# A nanobody against a DUF4258 domain-containing protein

Our starting design is a nanobody modelled against a DUF4258 domain-containing protein from Entotheonella, with all three CDR loops and some framework at the interface.

Target: MERGMLDYDFIWDEEPGGNVDHIAEHDLTPEDVIYAFHHVERYTTSRSSGLPALIGETPEGDLMFVAYTEIDVTTVYVRTAYRI

Starting nanobody: QVQLVESGGGLAKPGGSLRLSCVATGTISSNYIAGWYRQAPGKDRELVAEIFSSGVANYADSVKGRFTISRDDAKNAVYLQMSDLKSEDTAVYYCNIEDLGGLLSGGGSEDYWGQGTRVTVSS

Folding the sequences together gives this model.
Amino acid sequence: MERGMLDYDFIWDEEPGGNVDHIAEHDLTPEDVIYAFHHVERYTTSRSSGLPALIGETPEGDLMFVAYTEIDVTTVYVRTAYRI
Amino acid sequence: QVQLVESGGGLAKPGGSLRLSCVATGTISSNYIAGWYRQAPGKDRELVAEIFSSGVANYADSVKGRFTISRDDAKNAVYLQMSDLKSEDTAVYYCNIEDLGGLLSGGGSEDYWGQGTRVTVSS
């Protein structure tokens, strides 16, 4: 499985307390996070949680940190995201 | 070239407080992750706290509620306020700054470490 495969399926939980609410706390939308997945500067690991993570670009050209869970080879659940 | 200088370590009693400081010499971009790590004798180095240039902070479970990371960009400084110290907090504490600014220009990141400052908590 290649990490360069950019067309992940995303699971977005729109219920209160779901991951859409979590990233909204940082003024980010699912569209912003999906953009970052298509503009990755570096894949990494969250040092605080141990989860897979990436540093990618926001649509505005800043940097975003995204931590996520890989549900399967093509599906991710975004746990959190915030601007660097 | 950037150098990090830690200070503020020392001997404390259980329940006491210490404030660690880390000052960077040289230029750090506005896009960084700063952190404090610690290493006790015979153990692996572990993250204590980190703070993003945006101000978002994360903590290890073992220190949450007792330690606070902060920064002062005007002074190129990162701080760790340690309160309610426990013997388990005894370790050498290291400052780390990962400067991510190069990623925006097609370069890499730069990773800087301090020399460490010793914290001893003993009854």

Numbering is sequential along each chain rather than by an antibody scheme. Every structure and outcome here is a computed prediction, untested by experiment.

The binder's CDR2 holds the target's tail: F52 rests against target F65, Y82 and I84, while S53 and S54 hydrogen-bond to the backbone there. In CDR3, L100, L103 and L104 cover target I55, I84, E41 and L63, and E98 and S109 engage target R42. Binder Y37 and N96 hydrogen-bond to target R47.

We compare each candidate with the working design, the best so far. All substitutions are in the binder.

## F52->I and S109->L

We begin with F52->I in CDR2 and S109->L in CDR3, and the candidate ranks far lower. It has no reliable placement on the target. The aromatic ring beside target F65, Y82 and I84 is gone, as is the hydroxyl bonding to target R42; either loss could matter.

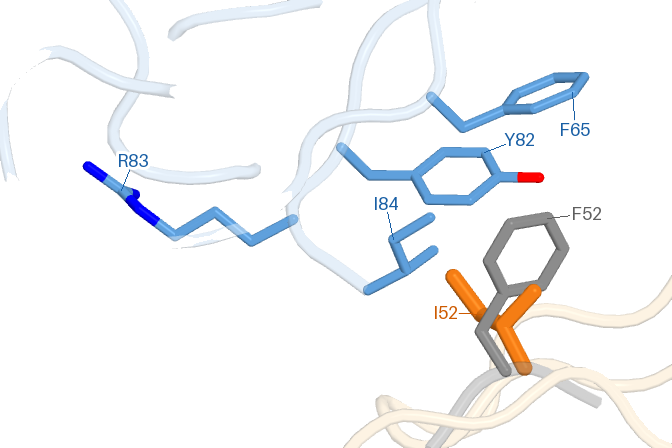
F52->I beside target F65, Y82, R83 and I84, with the old side chain gray, the new one orange and target residues blue. Only one of the repeated predictions is pictured each time, with dashes for its possible hydrogen bonds; some don't hold up in repeat predictions, and the text doesn't count them.

## G108->D

With G108->D in CDR3, computed binding goes down. Neither residue holds a steady target contact, yet binder S53 and S54 lose their backbone-to-backbone hydrogen bonds with target I84. The local contacts don't explain this.

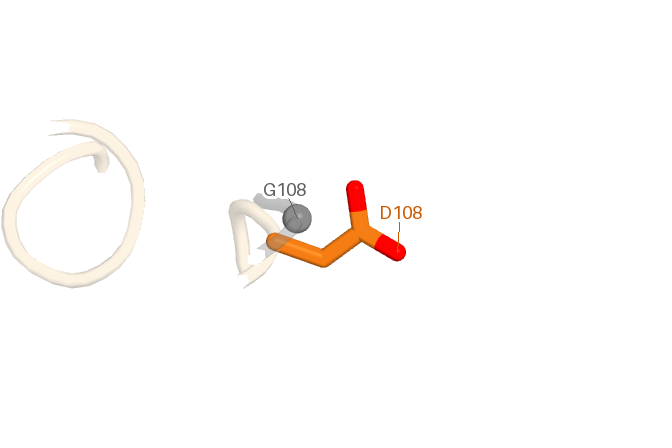
G108->D, with no target residue close enough to draw.

## F52->A and G108->D

Pair F52->A in CDR2 with G108->D, and the candidate comes out ahead in the prediction. Alanine gives up target F65 but keeps Y82 and I84, and binder V56 gains target H26. Binder N58 leaves target S48, and those same backbone bonds are lost.

Since G108->D alone ranks lower, alanine appears to make the difference, perhaps by letting CDR2 settle differently. Both substitutions enter the working design.

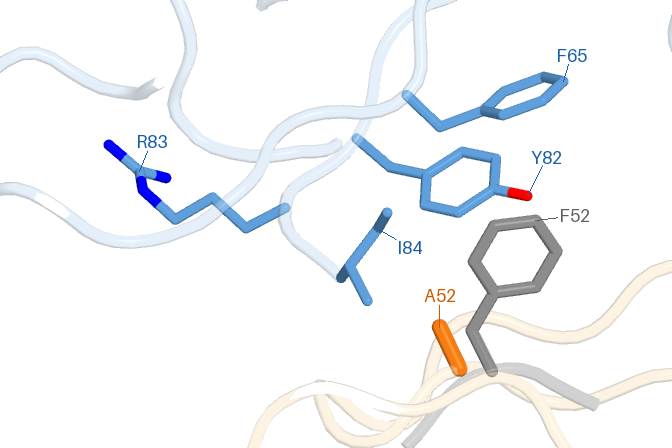
F52->A near target F65, Y82, R83 and I84.

## Y32->F

Y32->F in CDR1 leaves the ranking about level. Either ring only grazes target I84, so the hydroxyl seems to contribute little. We keep tyrosine.

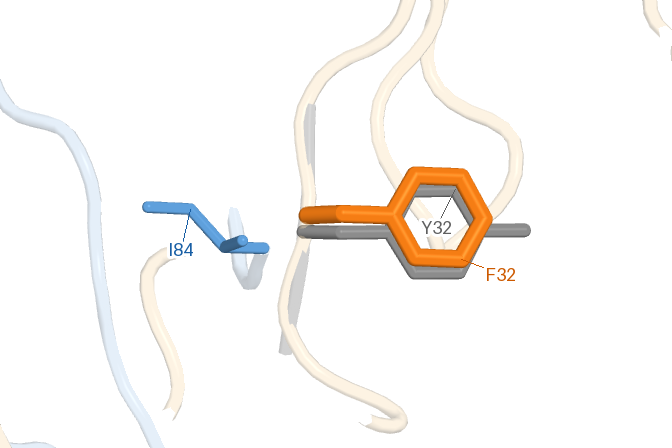
Y32->F near target I84.

## L100->R

Computed binding drops sharply with L100->R in CDR3, and the complex has no dependable pose. Leucine lies against target I55 and I84. A positive charge probably suits that hydrophobic patch poorly, especially with target R42 nearby.

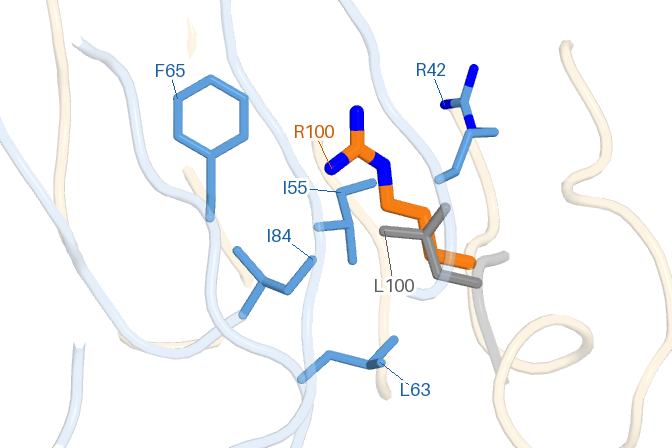
L100->R among target R42, I55, L63, F65 and I84.

## Y32->F and S54->V

Together, Y32->F in CDR1 and S54->V in CDR2 come out far behind in the prediction. Valine still touches target R83 but lacks the hydroxyl to bond with its backbone. Binder positions 52 and 54 both lose target I84, although E50 gains a hydrogen bond to target S48. Y32->F alone is neutral, which points to the valine.

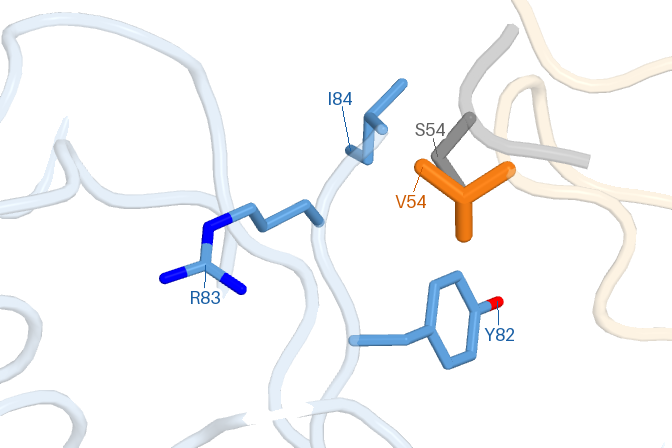
S54->V beside target Y82, R83 and I84.

## E50->D and S53->F

Next come E50->D and S53->F, both in CDR2, which rank much lower and leave the pose uncertain. E50 only brushes the target, whereas S53 hydrogen-bonds to the backbone of target I84. A bulky ring could disrupt that, but we cannot separate the substitutions.

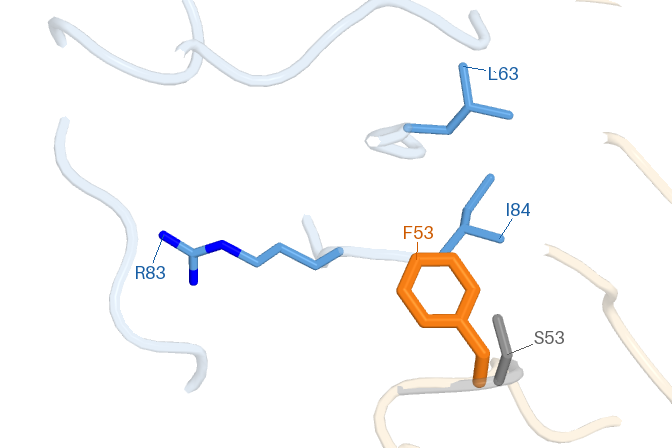
S53->F, laid onto the earlier design's pose, near target L63, R83 and I84.

## L103->E

L103->E in CDR3 lowers computed binding. Like leucine, glutamate lies against target E41, and it adds a salt bridge to target R42. But it also brings like charges together at E41, which may outweigh the new bridge.

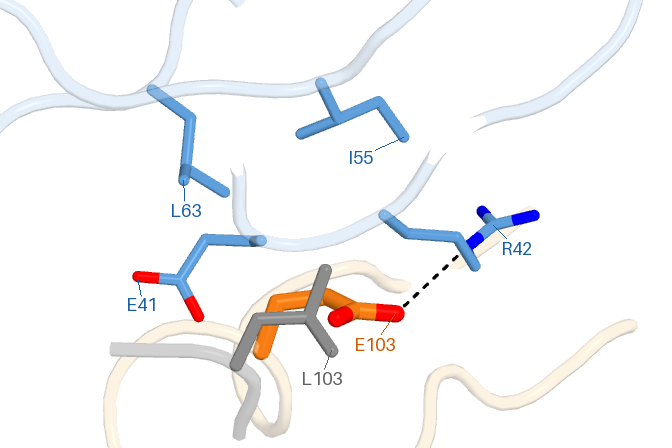
L103->E among target E41, R42, I55 and L63.

## L103->V

The candidate with L103->V in CDR3 also ranks lower. Valine retains the contact with target E41, so the contacts offer no clear cause. Its shorter side chain may cover the surface less well.

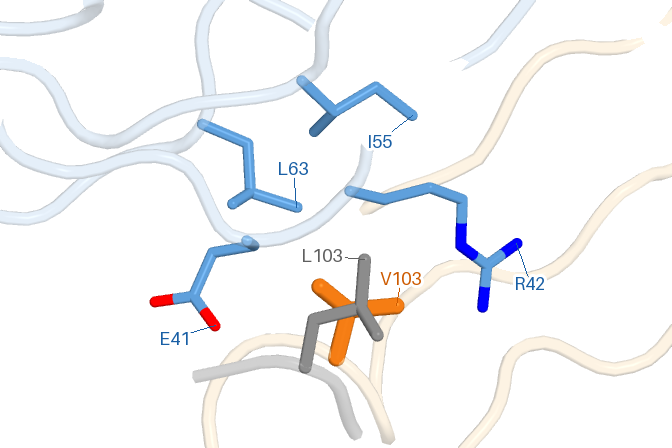
L103->V among target E41, R42, I55 and L63.

## S53->G and S54->N

Changing CDR2 with S53->G and S54->N sends computed binding far down. The hydrogen bonds to the target's backbone at I84 and R83 disappear, leaving only glancing contact. The serines seem to secure the tail, though their separate shares are unknown.

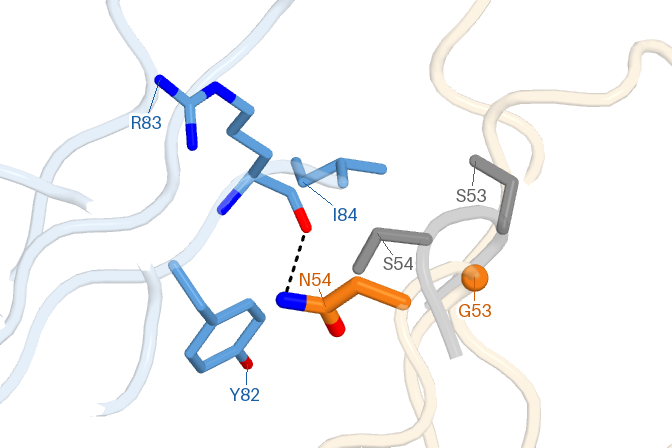
S53->G and S54->N beside target Y82, R83 and I84.

## L100->Y

With L100->Y in CDR3, computed binding goes up. Tyrosine meets target I55 and I84 as leucine does, and binder S54 regains its backbone-to-backbone hydrogen bond with I84. The broad ring may fill the patch better and steady the tail against CDR2. This becomes the working design.

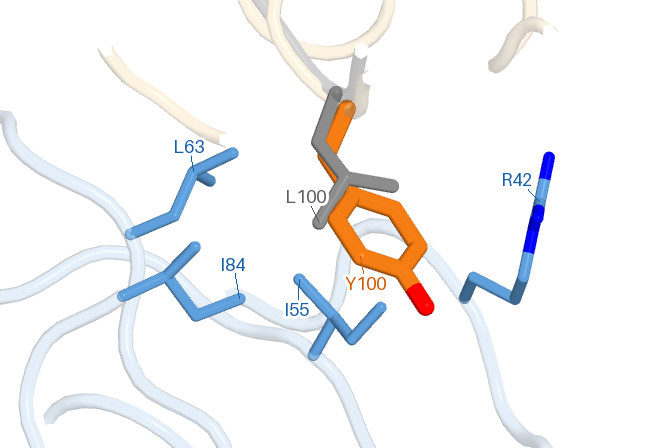
L100->Y among target R42, I55, L63 and I84.

## Y100->I and L104->H

Y100->I and L104->H, both in CDR3, put the candidate far behind in the prediction. Isoleucine keeps target I55 and I84 and adds L63. Histidine keeps L63 but loses leucine's contact with target E57. The cost could lie in the missing tyrosine ring, the more polar histidine, or both.

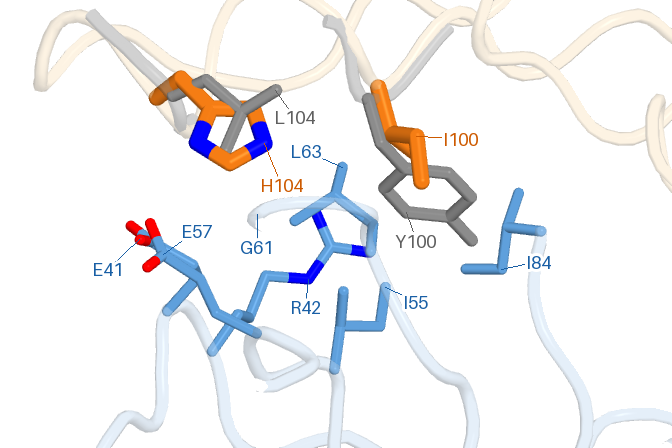
Y100->I and L104->H near target I55, E57, L63 and I84.

## S30->I and N96->P

We turn to S30->I in CDR1 and N96->P in CDR3, which rank lower. Position 30 just skims target I84 either way. Proline cannot replace asparagine's hydrogen bond to target R47, and binder Y37 loses its bond to that arginine too, making this the likelier cause.

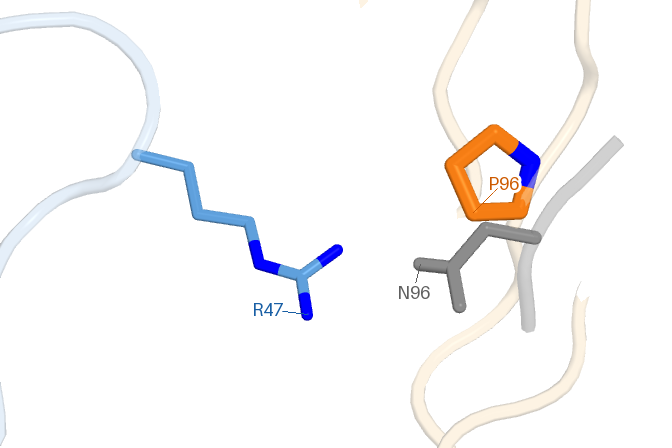
N96->P beside target R47.

## L104->W and S109->Q

For L104->W with S109->Q in CDR3, computed binding falls steeply. Tryptophan extends beyond target E57 and L63 to G61 and D62, and glutamine preserves the hydrogen bond to target R42. Binder S54 also gains contact with target I84.

However, binder E98 loses its salt bridge to R42, and L103 leaves target E41. The larger side chains may displace the loop.

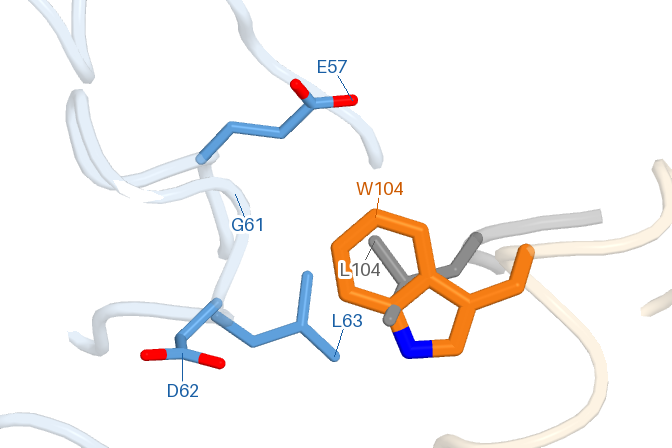
L104->W against target E57, G61, D62 and L63.

## S54->D and V56->G

The CDR2 pair S54->D and V56->G ranks far lower. Aspartate abandons target R83 and I84 to hydrogen-bond with target H26, while glycine gives up valine's packing against H26 and Y82. Binder A52 loses target I84, and E98 its bridge to target R42. New hydrogen bonds from binder E50 and S53 apparently cannot compensate.

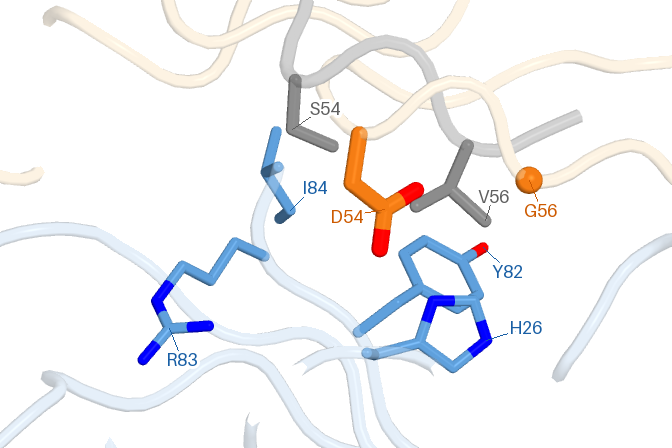
S54->D and V56->G near target H26, Y82, R83 and I84.

## S54->L and D111->E

S54->L in CDR2 and D111->E in CDR3 come out behind in the prediction. Either acid at 111 forms a salt bridge with target R47. Leucine touches target R83 but loses serine's hydrogen bonds to R83 and I84, so suspicion falls on position 54.

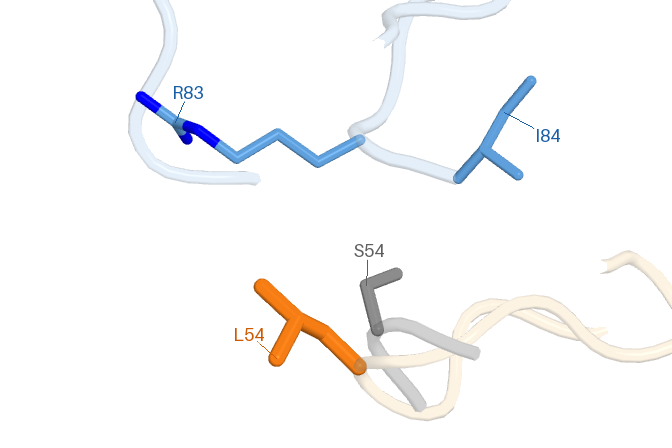
S54->L beside target R83 and I84.

## E50->L and S54->Q

Computed binding declines with E50->L and S54->Q in CDR2. Position 50 stays peripheral, near target S48. Glutamine is polar, yet it makes neither of serine's hydrogen bonds to target R83 and I84, perhaps because it is too long. The leucine's share is unresolved.

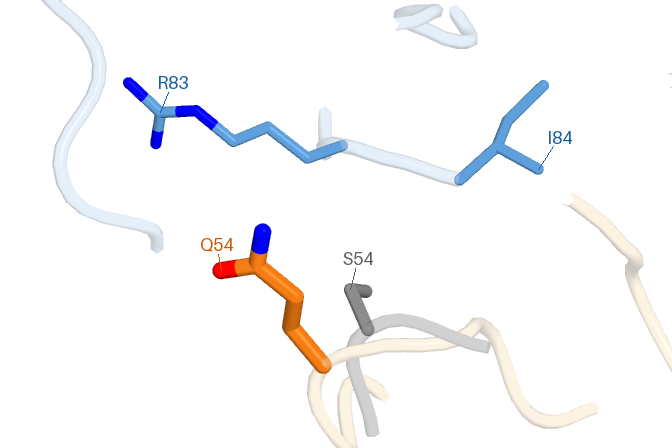
S54->Q beside target R83 and I84.

## L103->V

L103->V in CDR3, now alongside Y100, again ranks lower. Here leucine touches both target E41 and R42, while valine reaches only E41, supporting the idea that length matters.

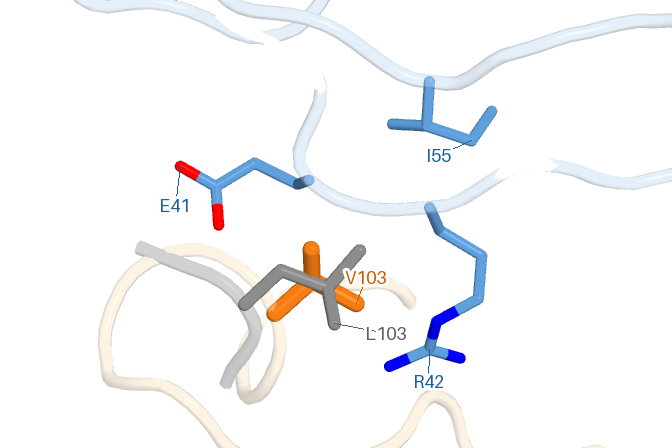
L103->V near target E41, R42 and I55.

## S53->G and Y100->G

Combining S53->G in CDR2 with Y100->G in CDR3 brings a large fall in computed binding, with no trustworthy pose. It removes both the hydroxyl that bonds to target I84 and the ring covering I55 and I84. Added loop flexibility may also contribute.

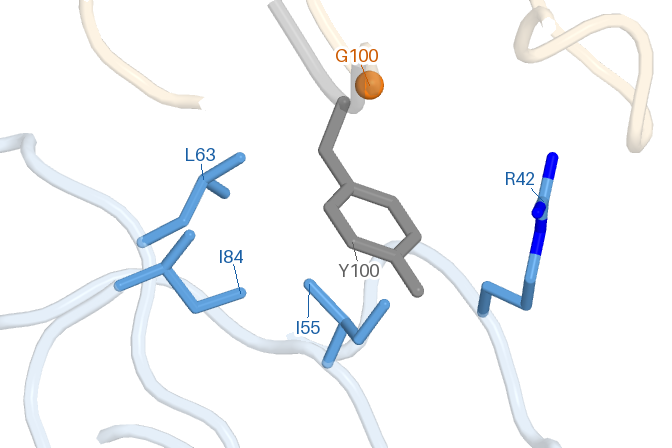
Y100->G, laid onto the earlier design's pose, near target R42, I55, L63 and I84.

## What this target wants

The best design carries F52->A, L100->Y and G108->D. It ranks far above the start, and its predicted interface is moderately confident.

Final nanobody: QVQLVESGGGLAKPGGSLRLSCVATGTISSNYIAGWYRQAPGKDRELVAEIASSGVANYADSVKGRFTISRDDAKNAVYLQMSDLKSEDTAVYYCNIEDYGGLLSGGDSEDYWGQGTRVTVSS

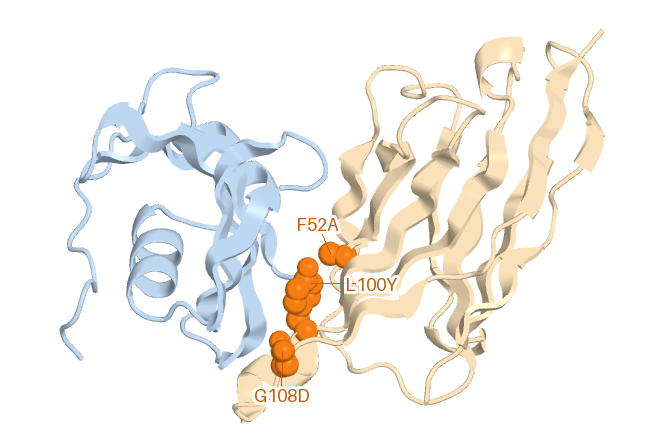
The whole final complex, target pale blue and binder pale orange, with side chains that differ from the start as orange spheres.

The predictions favor a close hold on the target's tail. That means serines at binder 53 and 54 to hydrogen-bond with the backbone of R83 and I84, a small alanine at 52 (tested only with D108), and valine at 56 against target H26 and Y82. Every candidate replacing either serine ranks lower, though each carries a second substitution.

Over target I55 and I84, they favor a broad, uncharged side chain at binder 100, with tyrosine ahead of leucine. Leucines at 103 and 104 cover target E41, R42, E57 and L63.

The target's arginines are met by acids and hydrogen-bonding groups. Binder E98, S109 and, in the final model, D108 engage R42, while Y37, N96, E98 and D111 engage R47.

The predictions argue against arginine at binder 100, a shorter or acidic residue at 103, and bulk in place of the CDR2 serines. They also discourage trading established hydrogen bonds and salt bridges for extra surface contact.